The target is a DUF7668 domain-containing protein from Maribacter.

Target sequence: MIDNDMHQLAYNLNNELLDYINHRNLNKLNSNYGITSAMFEEIEEVINDVGVDLKKVGLKIKGGKLLDIWEFDELNGYGVEVDLITINGERTDLTLITELDKVGEGYKLEYRQLGVM

Starting antibody Fv, with VH and VL each numbered sequentially: VH: QVQLVQSGAEVKKPGASVKVSCKASGYRFTRYAISWVRQAPGQGIEWMGWISQSDGETNYAQKVQGRVTMTTDRSTSTAYMDLRSLRSDDTAVYYCARSFPFGGDRFPGLFSMDVWGQGTTVTVSS VL: DVVMTQSPLSLPVTLGQPASISCRSSQSLYNPKRGGRLNWFQQRPGQSPRRLIYKTDKQLSGVPDRFSGSGSGTDFTLKISRVEAEDVGFYYCMQGVQEPVTFGGGTKVEIK

Backbone model:
């Protein structure tokens, strides 16, 4: 069972990551999430494969708070799956997959994959 | 439009081989895997395995291991399934389906099979 | 192997009325690294299967809102809120949590 604080943290960080993706903020993608320009090219290709042109329309979390979250067996973090739609409300079938890893007394969001589940 | 178009129906005798093709269009072929399944007349769906289009890695269901070879041709965006030593109980409609390789697990694409080919009927009779 | 058992095998329904299809797995479909992975497929007469629902309750794009999924653990349900003529065909659940991937035996939906 995941408490409300953990859900809110996951939502806020995934929303920040999406904002950087939408605006092609390569500096923040790299510094905050370890996403290189090569990794971002792959992200753009996956988005394009489902018929979304990221240069024309951005992505957002479906329903505003629709996250699938579960704690790892080792109790050292959480897996997060985020369903995406376009900012215009169109369904994409994309899922953003991230992890919240425990680092010291806090958590760090790690990008894992963007794809069609 | 994402499409998988399969080769036409085949009639084979026991002991022969069949090779079914699955041509992909409308997406980045090398980013996905192709799963193969079959459906015998009046029966449910049986998974046969998958092949990664990026590097040709395969994973076969144990029931057909030793008799099946799955291959890919990246230049034509086409996957192939070759089934050998055919028996009458191999009579089925064979489908290819696109699968996204998720998470790096042994079966990363098992959850997606989101786009299917139209099917290829293979009839094995004496 | 995880055995997927569907019921009913045949489901005659009246147009405009709801329909409900059950799927039970022989083992829990919860995976700590991936969550639950129960899919529903539709196969219309003479056509290839089409995925309707993934991860138990999530609709694919292009799937009408009348289709919904629910369940957890070993018990899952596909519901059609108002059956239309185009909904005739077979419906299959599928688990992709454990090797090998296995499908339910199917449920035939037909208009009575």

Every structure and binding outcome here is a computed prediction, not a measurement.

Q: What happens with VL Leu60Trp and Ser61Asp in CDR-L2?

A: Leu60 grazes the target's Arg91 and Asp93, while Ser61 hydrogen-bonds to Asp93. Predicted affinity falls sharply, and the starting design remains the parent. The variant has no reliable pose. An aspartate beside Asp93 could be repelled, but the bulky tryptophan may also be responsible.

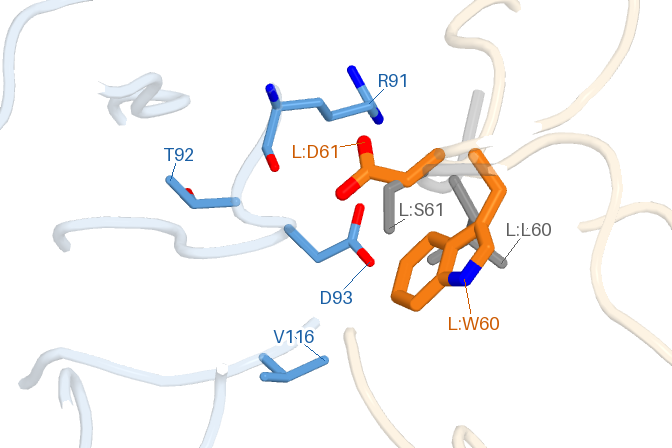
VL Leu60Trp and Ser61Asp on the parent's pose near target Arg91 and Asp93, with old side chains gray, new ones orange and target residues blue. Each close-up shows one of several predicted models, with close polar atoms joined by dashes; only those that persist from model to model count as bonds in the text.

Q: How do VH Ser112Gly and VL Pro32His fare?

A: Ser112, in CDR-H3, brushes target Met117, and Pro32, in CDR-L1, has no consistent contact. Predicted affinity is essentially unchanged, so the parent stays. Gly112 skims the target's Val116 and Met117, and His32 finds no steady partner. Neither original side chain seems essential here.

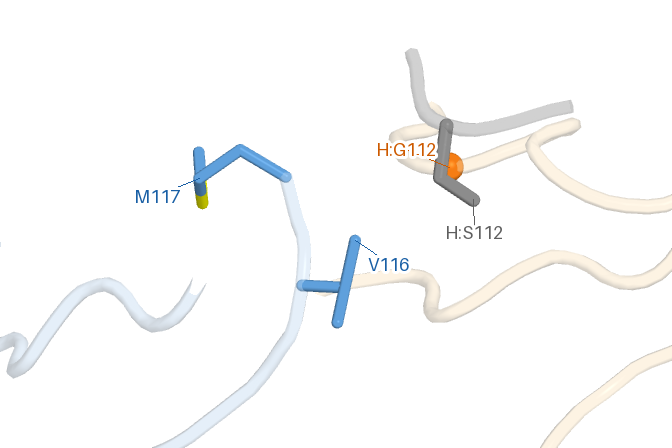
VH Ser112Gly beside target Val116 and Met117.

Q: What does VL Arg34Tyr do?

A: This CDR-L1 arginine lightly touches the target's Trp70 and Glu81. The variant is less likely to bind, by the model, and is dropped. Tyr34 does pack against Trp70, but that may not repay the loss of a positive charge near an acidic surface.

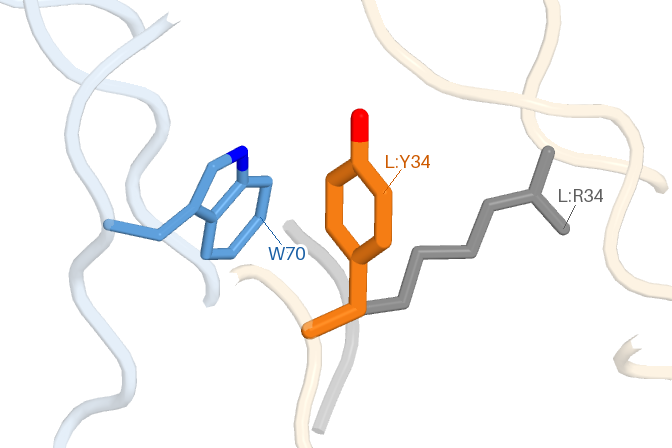
VL Arg34Tyr by target Trp70, with the parent laid onto the new pose.

Q: What about VH Tyr32Phe and Ser112Lys with VL Leu60Ala?

A: All three original residues make glancing contact with the target: Tyr32 with Val116, Ser112 with Met117, and Leu60 with Arg91 and Asp93. Predicted affinity falls steeply, and the parent is kept. The model cannot place this variant with confidence. A long, charged lysine may fit poorly near Met117, though no mutation can be singled out.

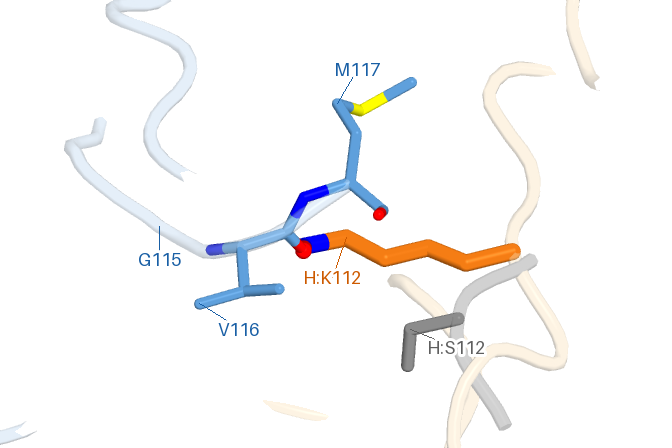
VH Ser112Lys near target Gly115, Val116 and Met117.

Q: How does the model respond to VH Arg31Phe and Phe100Thr plus VL Leu60Asp?

A: Arg31, in CDR-H1, forms a salt bridge with Glu45 and rests on Val46 in a target helix. Phe100, in CDR-H3, lies against the target's Gln113 and Gly115, and Leu60 sits lightly by its Arg91 and Asp93. Predicted binding becomes far less likely, so the parent stands. No dependable pose emerges. Lost packing at VH 100 and an added acid near Asp93 are possible causes.

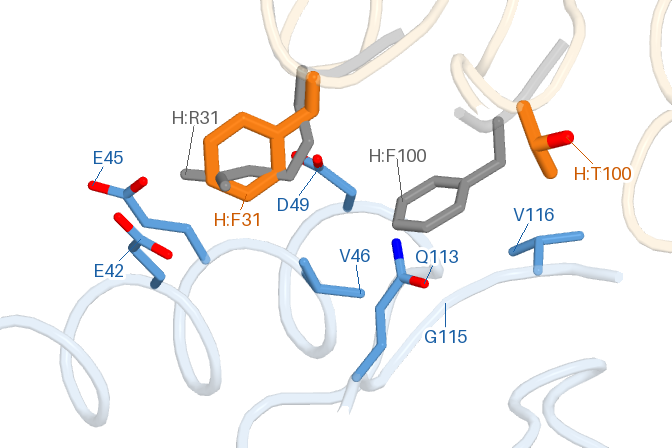
VH Arg31Phe and Phe100Thr on the parent's pose, near target Glu45, Val46, Gln113 and Gly115.

Q: What comes of VH Phe111Thr and Asp114Ser in CDR-H3?

A: Phe111 has no lasting target contact, and Asp114 only brushes target Val116. By the model, the variant is about as likely to bind as the parent, which stays. Thr111 also lacks a partner, and Ser114 skims the target's Val116 and Met117. Some contacts elsewhere disappear, including the salt bridge from VL Lys58 to target Asp83, without an evident cost.

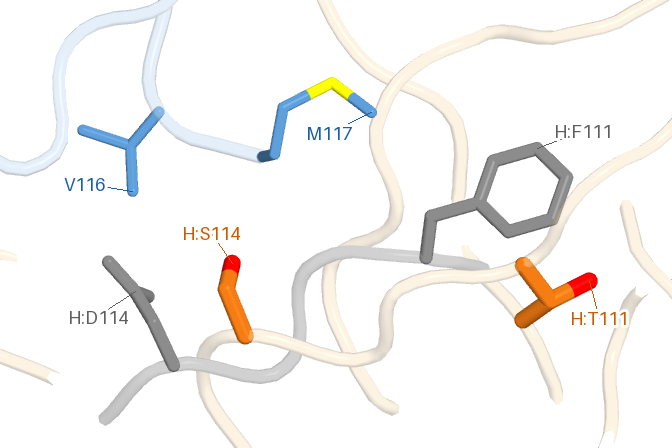
VH Phe111Thr and Asp114Ser with target Val116 and Met117.

Q: What is the effect of VL Arg37Tyr?

A: Arg37, in CDR-L1, makes a salt bridge with Glu81 on a target strand. Predicted affinity rises, and this variant becomes the parent. Tyr37 hydrogen-bonds to Glu81 and packs against both it and target Met117, while VH Phe100 and Phe102 gain contacts with the target's Leu114 and Gly115, respectively. Tyrosine probably suits the site because it keeps a polar link to the acid and adds a flat packing surface.

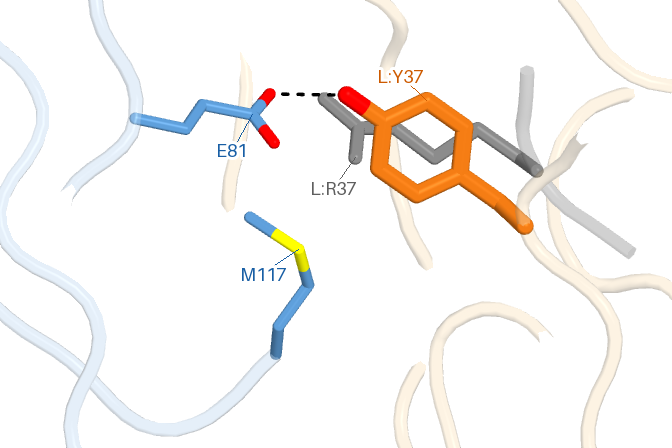
VL Arg37Tyr with target Glu81 and Met117.

Q: How do VH Arg31Lys and VL Tyr54Lys compare with the parent?

A: Arg31 now pairs with the target's Glu42 and Glu45 and touches Val46. Tyr54, a framework residue, packs against target Met117. Predicted affinity falls, and both mutations are discarded. Lys31 holds only Glu42, and Lys54 trades Met117 for a hydrogen bond to target Thr95. Losing nonpolar contact at either position could explain the decline.

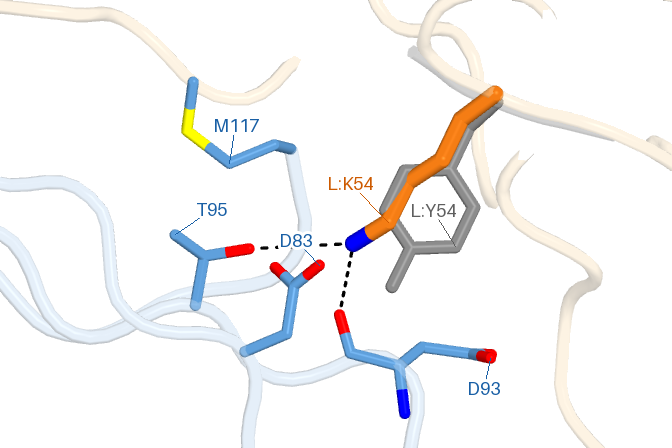
VL Tyr54Lys among target Asp83, Asp93, Thr95 and Met117.

Q: What follows from VH Phe100Leu with VL Tyr37Asp and Tyr54Gln?

A: Phe100 covers the target's Val46 and Gln113 through Gly115, Tyr37 engages Glu81 and Met117, and Tyr54 also lies on Met117. The variant is much less likely to bind, by the model, and the parent stays. Leu100 keeps only Gly115, Asp37 has no steady contact, and Gln54 merely grazes Asp93 and Met117. Removing both tyrosines from Met117 while bringing an acid toward Glu81 is a plausible cause, although the mutations are not separated.

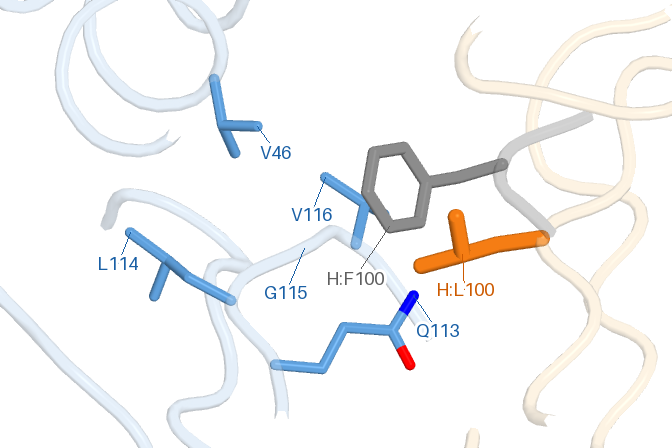
VH Phe100Leu near target Val46 and Gln113 through Val116.

Q: And VH Phe100Leu paired with VH Arg31Thr?

A: Phe100 again starts on the target's Val46 and Gln113 through Gly115, and Arg31 on its Glu42, Glu45 and Val46. Predicted affinity rises, and both mutations enter the parent. Leu100 packs against Gln113, Gly115, Val116 and Met117, and Thr31 retains Val46. VH Arg28 picks up a salt bridge to Glu42, perhaps making Arg31's charge dispensable, and VH Tyr32 hydrogen-bonds to the Val116 backbone. The credit belongs to the pair, but leucine is evidently acceptable with both VL tyrosines present.

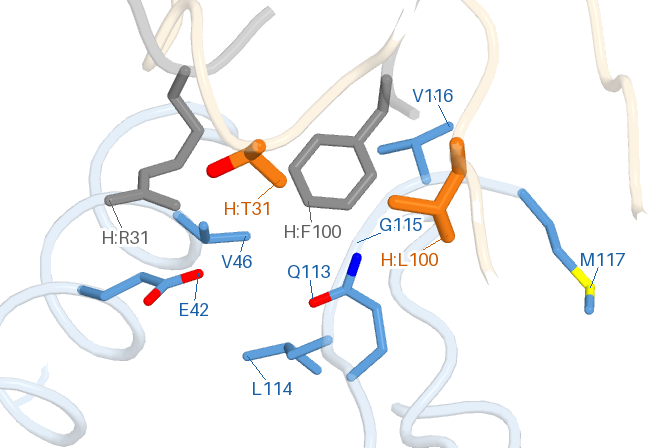
VH Arg31Thr and Phe100Leu with target Glu42, Val46 and Gln113 through Met117.

Q: What do VH Leu100Ile and Phe107Lys change?

A: Leu100 lies along the target's final residues, while Phe107, also in CDR-H3, packs into a patch including the target's Trp70, Phe72, Ile97 and Arg112. The model finds binding less likely, so the parent is retained. The pose shifts, Ile100 keeps only Met117, and Lys107 sits near the like charge of target Arg112. Reduced hydrophobic packing and repulsion may both contribute.

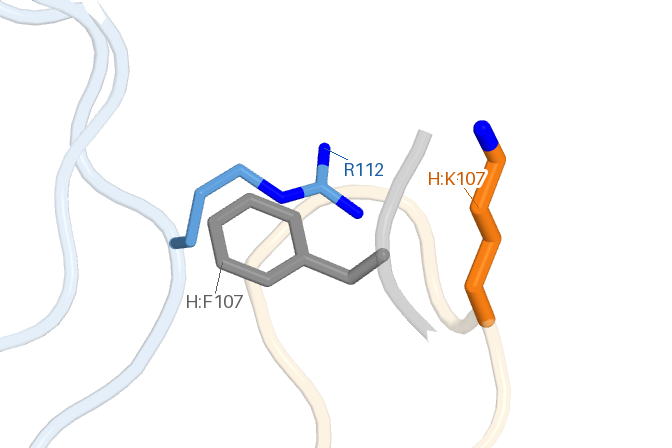
VH Phe107Lys near target Arg112, with the parent laid onto the new pose.

Q: Where do VL Lys58Arg, Leu60Ala and Glu99Leu lead?

A: Lys58, in CDR-L2, forms a salt bridge with target Asp83. Leu60 grazes the target's Arg91 and Asp93, and Glu99, in CDR-L3, has no regular contact. Predicted affinity rises, and all three mutations are carried forward. Arg58 pairs with both Asp68 and Asp83, Ala60 just touches Arg91, and Leu99 still has no steady partner. VH Gly103 gains a backbone hydrogen bond to target Gln113, and VH Phe111 settles on target Ile97. Arginine's broad charged tip may suit the neighboring acids, though its effect is not isolated.

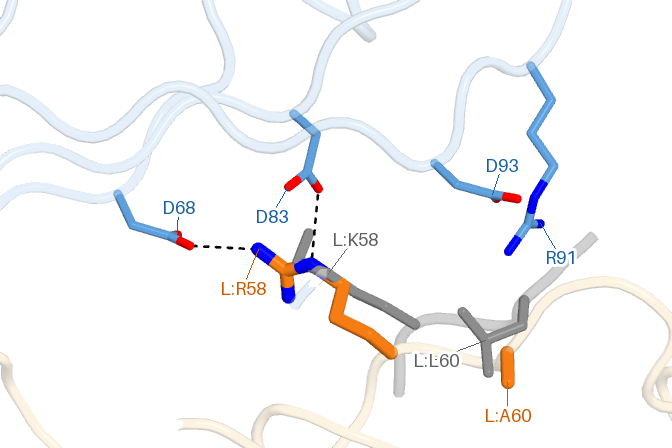
VL Lys58Arg and Leu60Ala with target Asp68, Asp83, Arg91 and Asp93.

Q: What does VL Tyr37Asp do alone?

A: Tyr37 hydrogen-bonds to target Glu81 and packs against it. Predicted affinity falls a long way, and the tyrosine stays. Asp37 finds no stable contact, the pose moves, and VL Tyr54 leaves target Met117. Both arginine and tyrosine can engage Glu81, whereas aspartate is short and probably repelled by it.

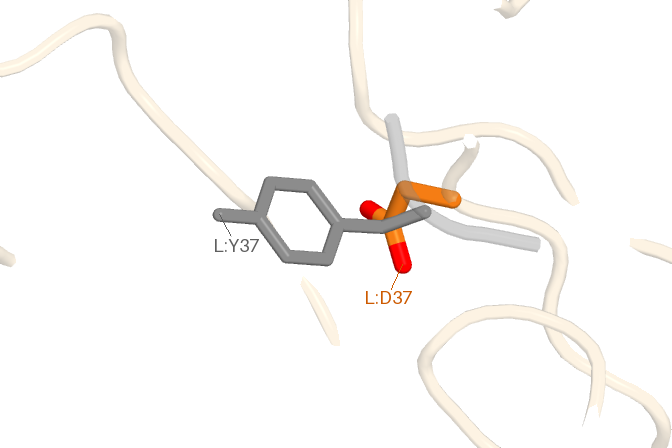
VL Tyr37Asp, with the parent laid onto the new pose and no target residue close enough to draw.

Q: How does VH Ser112Arg turn out?

A: The serine makes only slight contact with target Met117. By the model, the variant is far less likely to bind, and it is set aside. The arginine packs on Met117, but the pose shifts, and VH Pro101 and Gly103 lose their backbone hydrogen bonds to target Gln113. Together with the earlier glycine and lysine variants, this suggests that the position needs a small side chain.

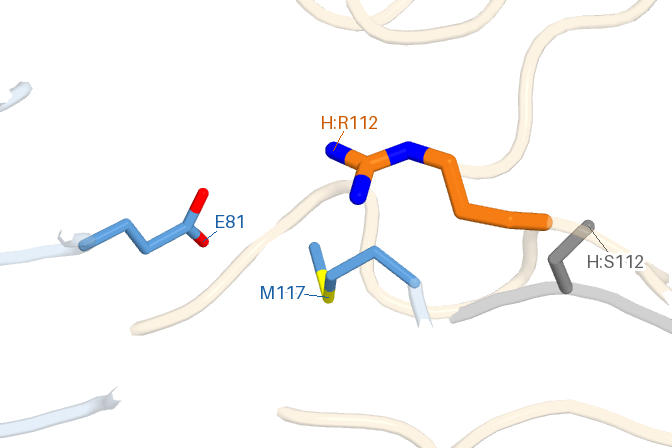
VH Ser112Arg with target Glu81 and Met117.

Q: What happens with VL Arg34His?

A: In the current parent, Arg34 hydrogen-bonds to target Gln113, despite lying near the like charge of target Arg112. Predicted affinity falls, leaving the parent unchanged. His34 packs on target Asp68 in a shifted pose that lacks the CDR-H3 backbone bonds to Gln113. Neither histidine nor tyrosine substitutes well, so arginine's reach or charge probably matters.

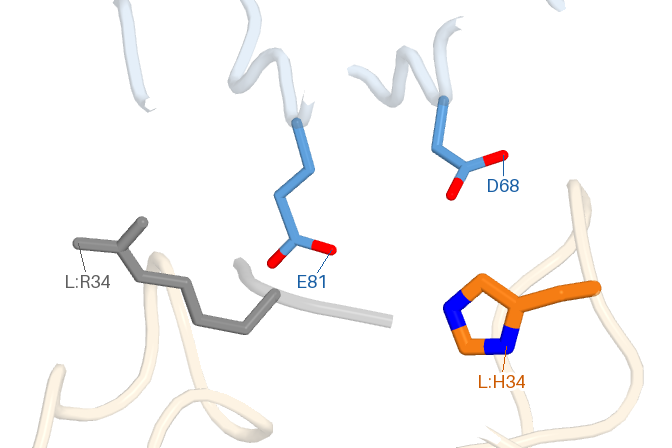
VL Arg34His near target Asp68 and Glu81, with the parent laid onto the new pose.

Q: What about VH Arg28Thr, Gly104Ser and Gly109Ile?

A: Arg28, in CDR-H1, forms salt bridges with the target's Glu42 and Glu45 and a backbone hydrogen bond with Asp49. In CDR-H3, Gly104 brushes target Arg112 and Gly109 has no steady contact. Predicted affinity falls sharply, and the parent stands. Thr28 hydrogen-bonds to Asp49 but gives up the glutamates, Ser104 grazes the target's Glu99 and Arg112, and Ile109 finds no partner. The pose also shifts. The lost salt bridges may be responsible, as may restricting the loop by replacing its glycines.

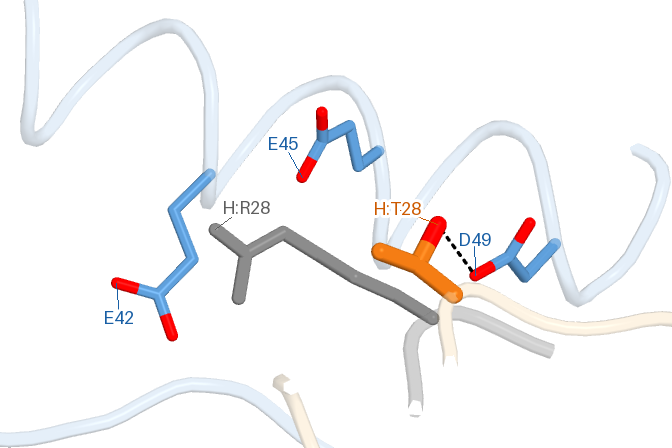
VH Arg28Thr with target Glu42, Glu45 and Asp49.

The best design carries VH Arg31Thr and Phe100Leu with VL Arg37Tyr, Lys58Arg, Leu60Ala and Glu99Leu. Its interface is confidently modelled, and its predicted affinity is far above that of the start.

Final sequence: VH: QVQLVQSGAEVKKPGASVKVSCKASGYRFTTYAISWVRQAPGQGIEWMGWISQSDGETNYAQKVQGRVTMTTDRSTSTAYMDLRSLRSDDTAVYYCARSLPFGGDRFPGLFSMDVWGQGTTVTVSS VL: DVVMTQSPLSLPVTLGQPASISCRSSQSLYNPKRGGYLNWFQQRPGQSPRRLIYKTDRQASGVPDRFSGSGSGTDFTLKISRVEAEDVGFYYCMQGVQLPVTFGGGTKVEIK

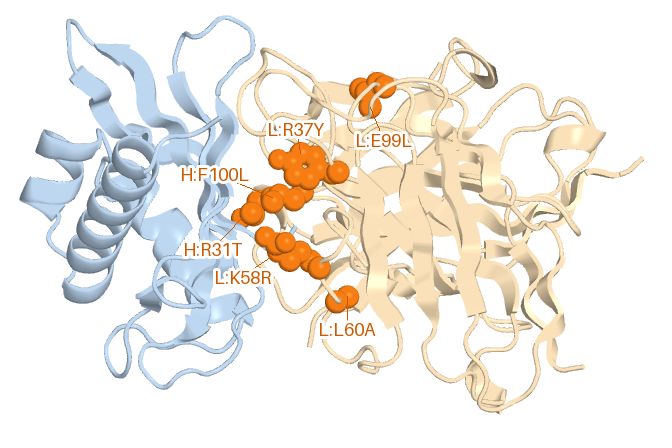
The final complex, with the target pale blue, the binder pale orange and the mutated side chains as orange spheres.

The predictions favor a binder that meets this target's acidic patches with well-placed positive charges: VH Arg28 for Glu42 and Glu45, and VL Lys55 and Arg58 for the cluster of Asp68, Glu81 and Asp83. The clearest individual preferences are tyrosine at VL 37, which both bonds to and packs on Glu81, and arginine at VL 34, which reaches Gln113.

Around the target's Met117, the predictions favor nonpolar or aromatic packing, supplied by VH Leu100, VH Phe111 and VL Tyr54. Nearby, VH Tyr32 bonds to the backbone of Val116, and the CDR-H3 backbone bonds to Gln113. A compact threonine at VH 31 appears sufficient against Val46.

They disfavor an acid at VL 37, a ring at VL 34 and a long, charged side chain at VH 112. On weaker evidence from combined mutations, it also seems best to avoid acids facing the target's Asp93 and polar replacements for VL Tyr54 or VH Phe107.